Scientist: A glutamate sits in a short loop between helices, in the middle of this site on the barrier-to-autointegration factor-like protein from Mercenaria mercenaria. The binder is a nanobody.

Target: MPSKKVKKFASEPVGNKHVSEVGGIGEKFGKQLEEEDYEYAKDLLIEFMRLGETERRFKRFLGKLLPRANTKHIQDCYESVAGWCDNYPKEKYLLLYPKHESEE

Starting nanobody: QVQLVESGGGLVQAGGSLRLSCAASGFTVNDYNMYWYRQAPGKEREWVAAILAGSNYAEYADSVKGRFTISRDNAKNTVYLQMNSLKPEDTAVYYCYVRIKGEYWGQGTQVTVSA

Folding the sequences together gives this model.
């Protein structure tokens, strides 16, 4: 059953939310992601798209970055990121084009 | 109903070229990132190329960069993969892919590159 944090994240605009607002990502994992240059939730959204928008590749990426995360943490993060992208199909592409974001 | 149909695969000698096509229906290809993946025998399916929605911006796996070109023809709602300087290690089933509230894959087209 998706957590309340997953549902909330996927149902709202991402803005400049900190990466710890992503489901499955708390203070500890958020700090680890910051150290790898993933400070904002949008950084994970961008990475999901750059990895080809598949569950398998994204979960493999998370497992490498967060070796202590369990299956639940990984699943919640994936569901948050993939769910957001599914709910905001036009907005997700604006994240990939920073030069054009102000015009859209 | 979202559908992706690949074509253009075949047997080709090393150094040769092929152009793969991915005819899409049920959605407009320009509205979504479109991807090519491939799967060699005994290996996991791997990402090859992407063309980003609403643009001509493309990205490539290091193993194909400079040899493969992804493109889109919006009038035909079709995505292409031009493969040049083919090597035996490019032998694989090539899949077109899009994410639209879920993962959608084509049936794949076989590319076989002989030495």
């Amino acid at each position: 059953m998706p957590s309340k944090k997953v549902k909330k994240f996927a149902s709202e605009p991402v803005g400049n939310k900190h990466v710890s607002e992503v489901g499955g990502i708390g203070e500890k994992f958020g700090k680890q992601l910051e150290e790898e240059d993933y400070e904002y939730a949008k950084d994970l959204l961008i990475e999901f798209m750059r990895l080809g928008e598949t569950e398998r590749r994204f979960k493999r990426f998370l497992g490498k970055l967060l070796p202590r995360a369990n299956t639940k943490h990984i699943q919640d993060c994936y569901e948050s990121v993939a769910g957001w992208c599914d709910n905001y199909p036009k907005e997700k592409y604006l994240l990939l084009y920073p030069k054009h974001e102000s015009e859209e | 109903q979202v559908q992706l149909v690949e074509s253009g695969g075949g047997l080709v000698q090393a150094g040769g070229s092929l152009r793969l096509s991915c005819a899409a229906s049920g959605f407009t290809v320009n509205d979504y990132n479109m991807y090519w993946y491939r799967q060699a025998p005994g290996k996991e399916r791997e990402w090859v190329a992407a063309i980003l929605a609403g643009s001509n911006y493309a990205e490539y796996a290091d193993s194909v960069k400079g040899r493969f070109t992804i493109s889109r023809d919006n009038a035909k709602n079709t995505v292409y993969l031009q493969m040049n300087s083919l090597k035996p290690e490019d032998t694989a089933v090539y899949y077109c892919y899009v994410r639209i509230k879920g993962e959608y894959w084509g049936q794949g087209t076989q590319v076989t590159v002989s030495a």

Colleague: That is target E53, and nanobody residues N33, Y35, Y97 and R99 surround it. Numbering runs sequentially along each chain, with no antibody scheme, and both chains have a Y97. Every structure and outcome here is predicted rather than measured.

Scientist: Assess whether R99->S, in the nanobody's CDR3, damages binding.

Colleague: It does; predicted binding suffers badly. The arginine packs against target F48 and E53, hydrogen-bonds to Y78 and forms a salt bridge with D86. Serine lacks both the reach and the charge, and no reliable complex emerges.

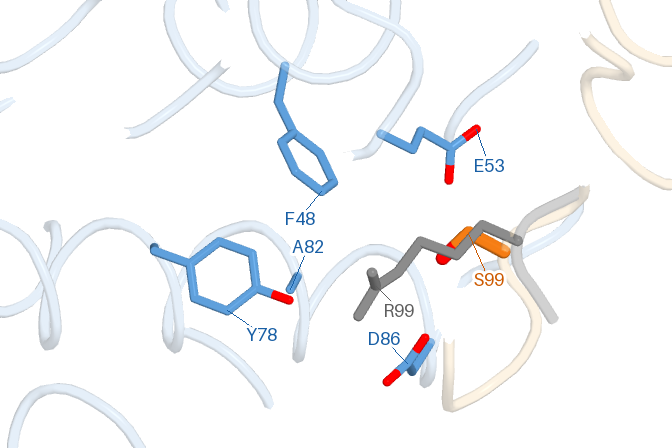
R99->S near target F48, E53, Y78 and D86, with the old side chain gray, the new one orange and target residues blue. In every panel, a dashed line is a polar contact in that particular model; the discussion ignores those that don't recur across predictions.

Scientist: Consider Y97->H, also in CDR3. Does it raise, lower or preserve binding?

Colleague: Preserves it, in the prediction. Tyrosine lies against target E53 and T54 and hydrogen-bonds to the E53 backbone. Histidine stays on T54 and bonds to the G52 backbone, while nanobody Y37 switches from G52 to T54. A smaller ring seems adequate, but the starting design remains the baseline.

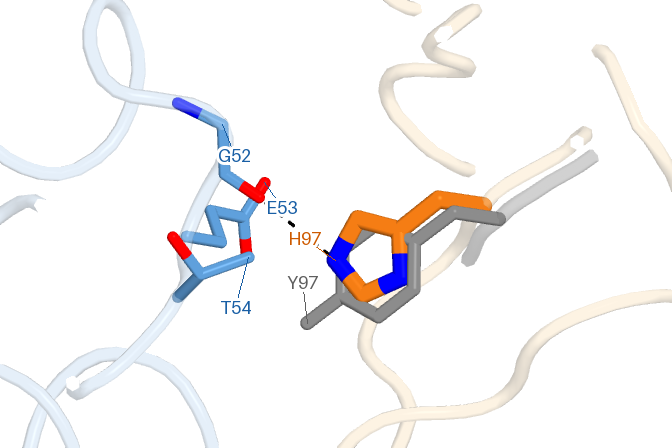
Y97->H beside target G52, E53 and T54.

Scientist: Rate L52->Y in CDR2: helps, hurts or neutral?

Colleague: Helps, by prediction, and this design becomes the baseline. Leucine touches target L96 and Y97, and tyrosine keeps only L96. The contacts don't explain the gain, though a broad ring may cover that hydrophobic patch better.

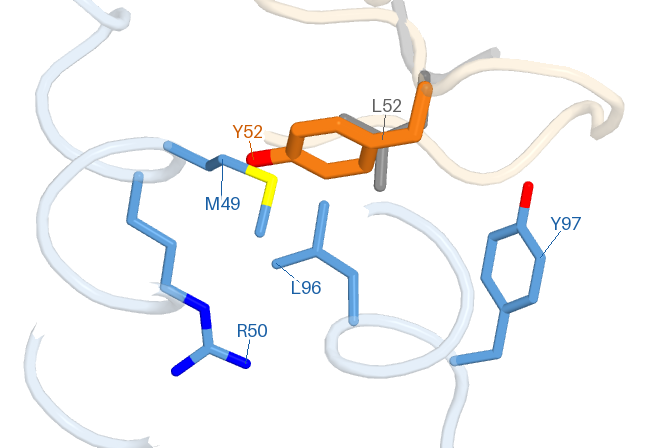
L52->Y near target M49, R50, L96 and Y97.

Scientist: Would Y97->N in the nanobody help or hurt?

Colleague: Hurt, and heavily, the prediction says. The binder no longer settles into a dependable position. Asparagine can hydrogen-bond, as histidine does, so the likely problem is losing the ring against target T54.

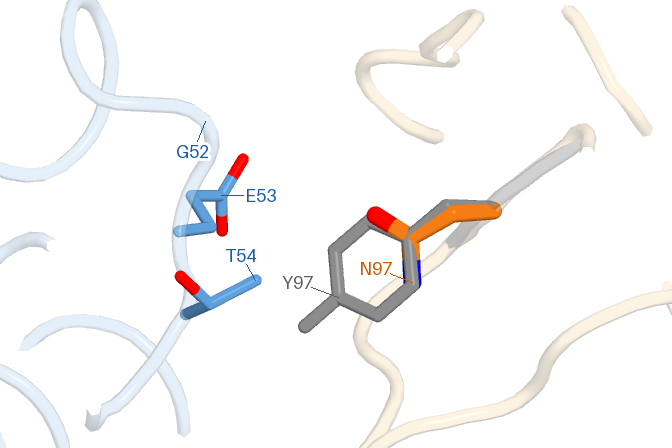
Y97->N laid onto the baseline's pose, beside target G52, E53 and T54.

Scientist: Does K101->R, in CDR3, damage binding?

Colleague: It does; modelled binding falls sharply. Lysine rests against target D86, and arginine keeps that contact and adds a hydrogen bond to N87. Nothing there accounts for the drop, so even a swap that conserves charge can be costly.

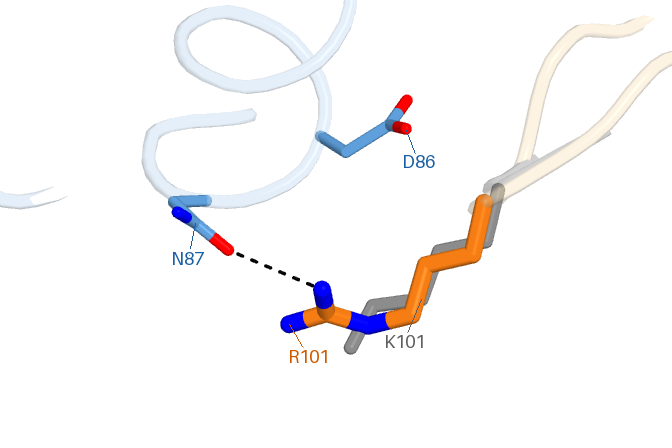
K101->R beside target D86 and N87.

Scientist: Consider Y52->D. Is binding raised, lowered or preserved?

Colleague: Greatly lowered, as computed. Aspartate leaves target L96 to touch and hydrogen-bond to target Y97. Meanwhile nanobody N33 loses its bond to E53, and S55 its bond to that same tyrosine. A small, charged group probably suits this patch less than leucine or tyrosine does.

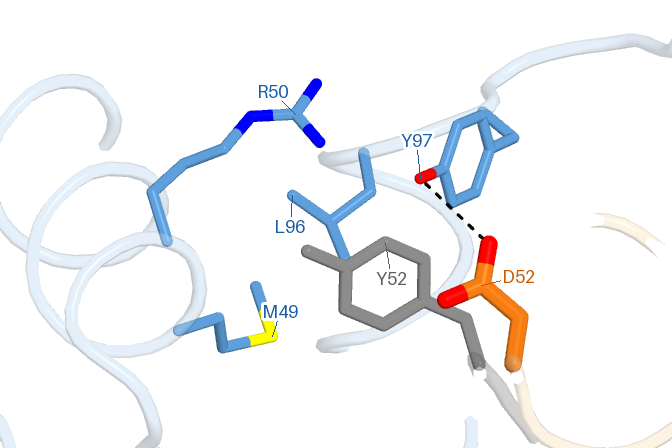
Y52->D near target M49, R50, L96 and Y97.

Scientist: How does E59->A in CDR2 rate: helpful, harmful or neutral?

Colleague: Neutral in the prediction, so the baseline stands. The glutamate forms a salt bridge with target R50, while alanine makes no lasting contact. That pair apparently contributes little, as is common for salt bridges exposed to water.

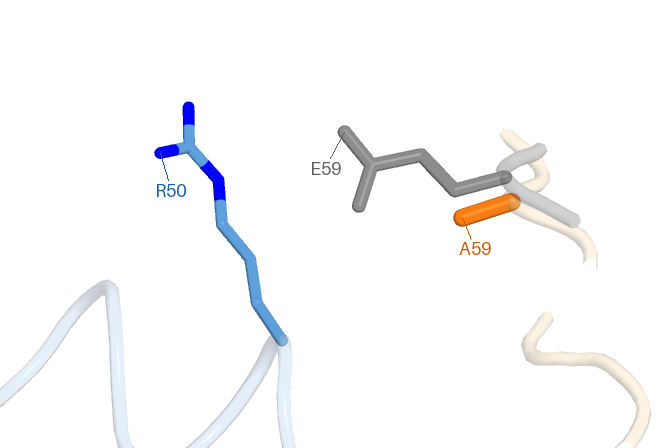
E59->A opposite target R50.

Scientist: Would A53->F, in the same loop, help or hurt?

Colleague: It is predicted to hurt. Alanine packs against target Y93, and its backbone hydrogen-bonds to target Y97. Phenylalanine keeps the packing but loses the bond, perhaps because the ring pushes the loop out of place.

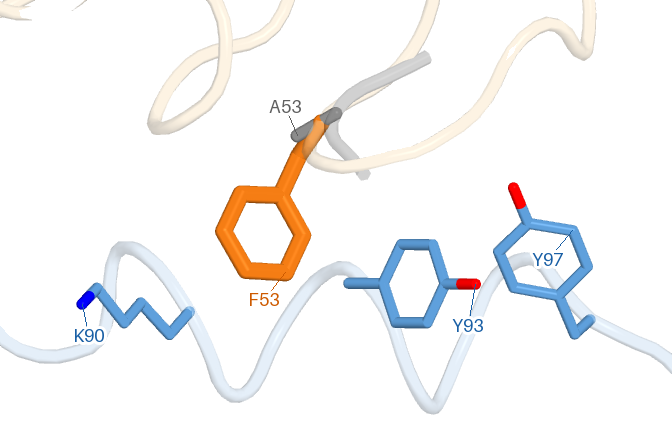
A53->F near target K90, Y93 and Y97.

Scientist: Assess whether nanobody Y97->T damages binding.

Colleague: It does; expected binding suffers severely, and the docking becomes uncertain. Threonine retains a hydroxyl, but it is too short to put it where tyrosine does and offers no flat face to target E53 and T54.

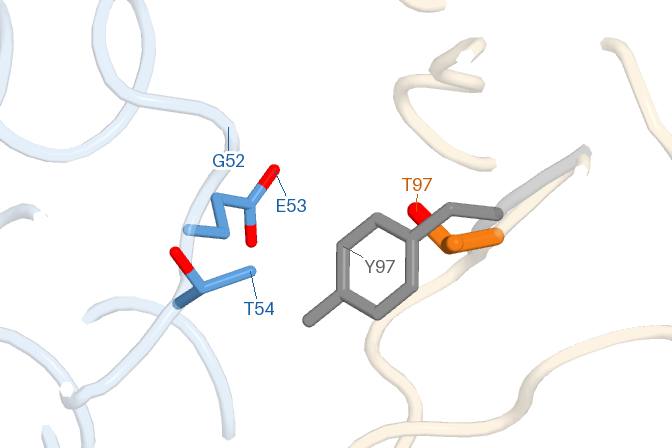
Y97->T beside target G52, E53 and T54.

Scientist: Take Y35->R, in CDR1. Does it raise, lower or preserve binding?

Colleague: Lowers it a great deal, in the model. Like tyrosine, arginine bonds to the target's M49 backbone and packs against G52 and E53, and it turns the hydrogen bond with E53 into a salt bridge. But framework Y37 loses its packing on target T54 and R57, and framework W47 comes off R57. The tyrosine may help seat its neighbours in a way arginine cannot.

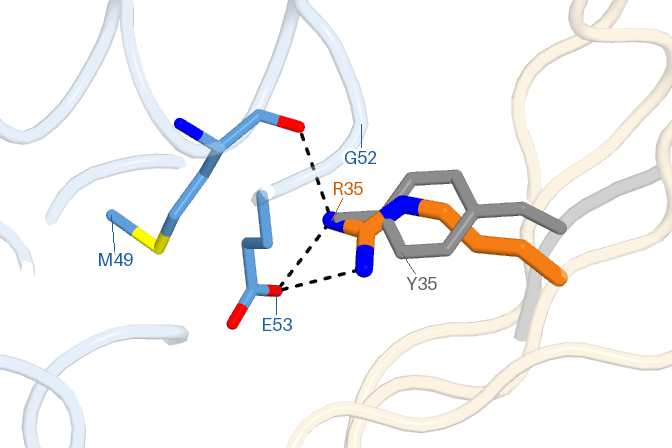
Y35->R beside target M49, G52 and E53.

Scientist: And how would you rate Y35->E?

Colleague: It hurts badly, by prediction, leaving no trustworthy pose. The mutation removes the ring from target G52 and puts a negative charge near E53. Repulsion may contribute, but with arginine also faring poorly, charge is unlikely to be the whole story.

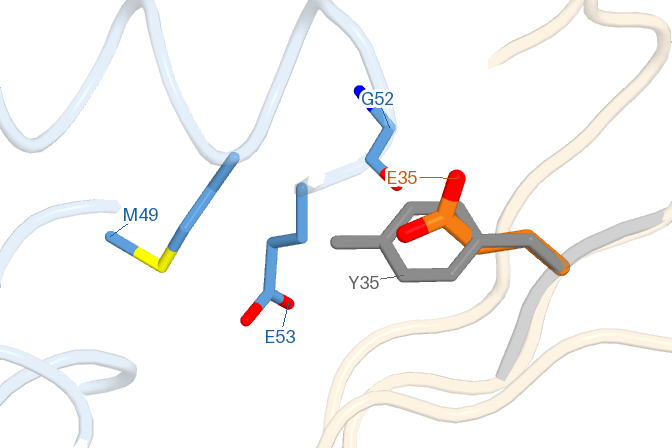
Y35->E laid onto the baseline's pose, beside target M49, G52 and E53.

Scientist: Would nanobody Y97->I help or hurt the interaction?

Colleague: Hurt, by a wide predicted margin, with no convincing complex. Isoleucine is hydrophobic but cannot hydrogen-bond to the target's loop backbone. Tyrosine and histidine share a flat ring bearing a polar group, which seems to be what this position needs.

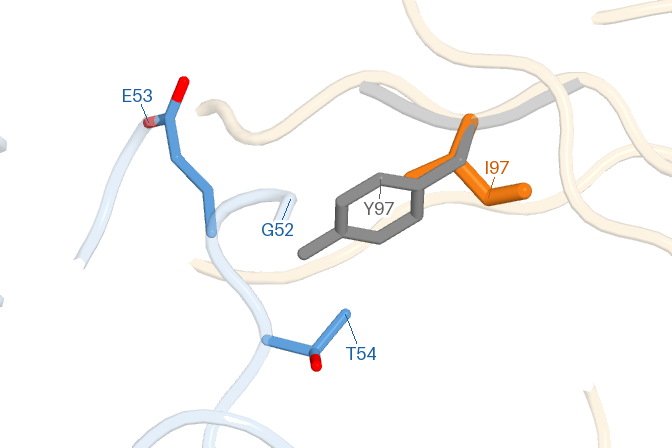
Y97->I laid onto the baseline's pose, beside target G52, E53 and T54.

Scientist: Does Y35->S damage binding?

Colleague: It does; computed binding drops steeply, and the binder's placement is unresolved. Serine's hydroxyl probably falls short of target M49 and E53. Glycine has no side chain, so target G52 leaves a surface that a ring can lie against and serine cannot cover.

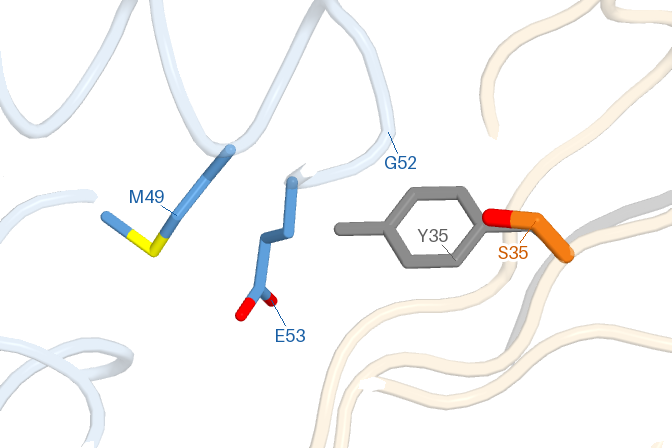
Y35->S beside target M49, G52 and E53.

Scientist: Consider R99->I. Does binding rise, fall or hold?

Colleague: It falls a long way in the prediction, without a credible pose. Isoleucine could offer hydrophobic surface to target F48, but nothing polar to Y78 or D86. Together with serine, it suggests that this position needs arginine's length and charged tip.

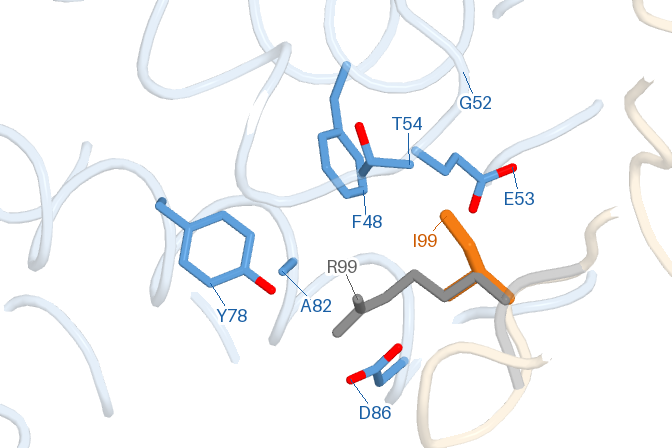
R99->I laid onto the baseline's pose, near target F48, E53, Y78 and D86.

Scientist: Rate A53->Q: helps, hurts or neutral?

Colleague: It is predicted to help, and joins Y52 in the baseline. In place of alanine's contacts with target Y93 and Y97, glutamine hydrogen-bonds to the P89 backbone and packs against K92. A slender, flexible side chain with a polar tip seems to suit this helix.

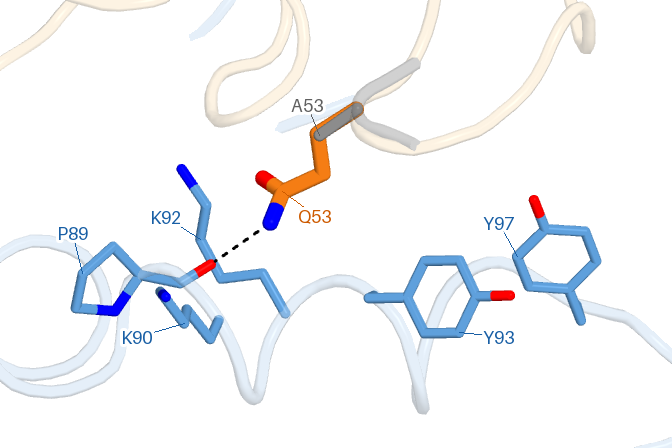
A53->Q near target P89, K92, Y93 and Y97.

Scientist: Would Q53->W help or hurt?

Colleague: Hurt, according to the model. Tryptophan trades target P89 and K92 for packing on Y93. Nanobody S55, E59 and K101 also lose their polar links to target Y97, R50 and D86, respectively. As with phenylalanine, a bulky ring here may shift the binder.

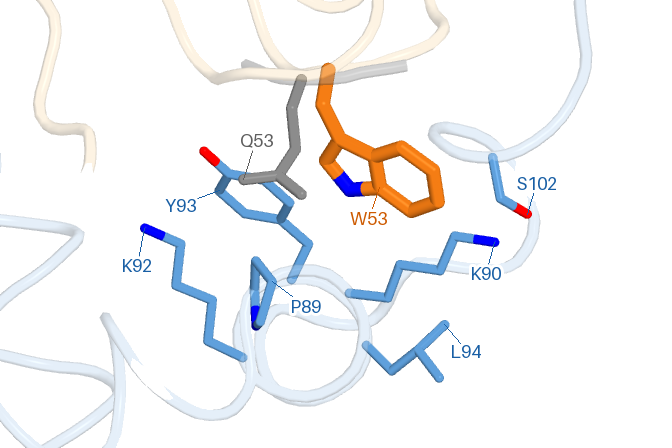
Q53->W near target P89, K92 and Y93.

Scientist: Assess whether G54->M, next along CDR2, damages binding.

Colleague: It doesn't; predicted binding improves, and the mutation is carried into the baseline. Glycine only grazes target Y93, whereas methionine packs against it. The gain plausibly comes from covering that aromatic surface.

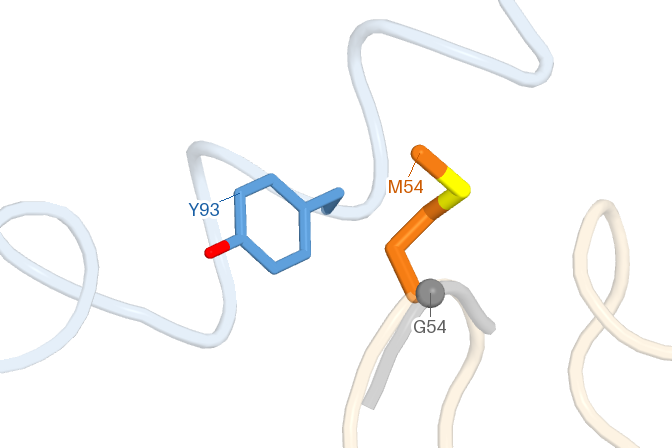
G54->M beside target Y93.

Scientist: Consider M54->F. Does it raise, lower or preserve binding?

Colleague: Preserves it, as modelled, so methionine stays. Phenylalanine keeps target Y93 and also reaches K90. Nanobody Y37 gains a hydrogen bond to the target's L51 backbone, while nanobody E44 loses a salt bridge with R56. Either hydrophobic side chain seems to cover Y93 well enough.

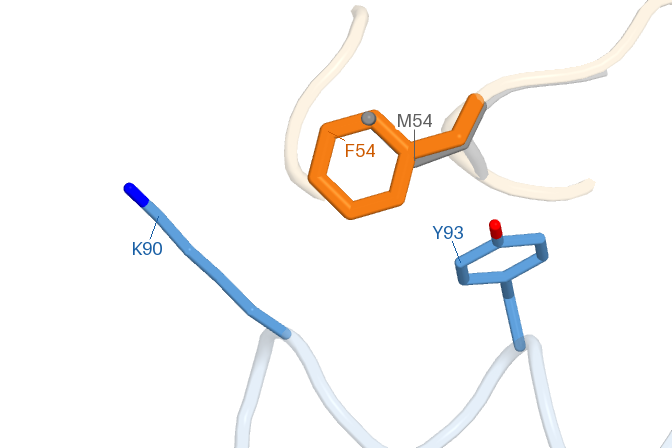
M54->F beside target K90 and Y93.

Scientist: Which design is best overall?

Colleague: The one carrying L52->Y, A53->Q and G54->M, all in CDR2. Its predicted binding is far better than the starting design's, and the interface is modelled with confidence. In that complex, Y52 packs against target M49 and L96, Q53 bonds to the P89 backbone, and both Q53 and M54 lie against Y93.

Final nanobody: QVQLVESGGGLVQAGGSLRLSCAASGFTVNDYNMYWYRQAPGKEREWVAAIYQMSNYAEYADSVKGRFTISRDNAKNTVYLQMNSLKPEDTAVYYCYVRIKGEYWGQGTQVTVSA

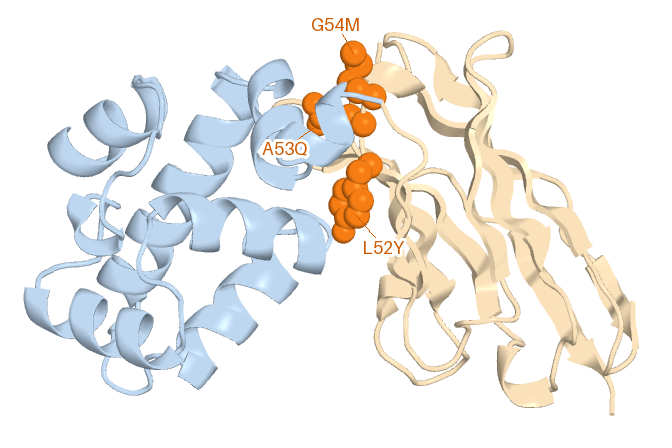
The whole final complex, with the target pale blue, the binder pale orange and side chains that differ from the start as orange spheres.

Scientist: So what does this target want from a binder?

Colleague: Around the target's G52, E53 and T54 loop, the predictions favor rings that can also hydrogen-bond: tyrosine at nanobody position 35, and tyrosine or histidine at 97. They favor arginine at 99, reaching target F48, Y78 and D86, and lysine over arginine at 101. Framework Y37, W47 and W105 pack against target T54 or R57, though no mutation tests them.

In CDR2, they favor tyrosine at 52 against target L96, glutamine at 53 for the P89 backbone, and methionine or phenylalanine at 54 over Y93. The salt bridge from nanobody E59 appears optional. They argue against non-aromatic replacements at 35 and 97, short uncharged side chains at 99, aspartate at 52 and bulky rings at 53, and against assuming that a new polar contact makes a better design.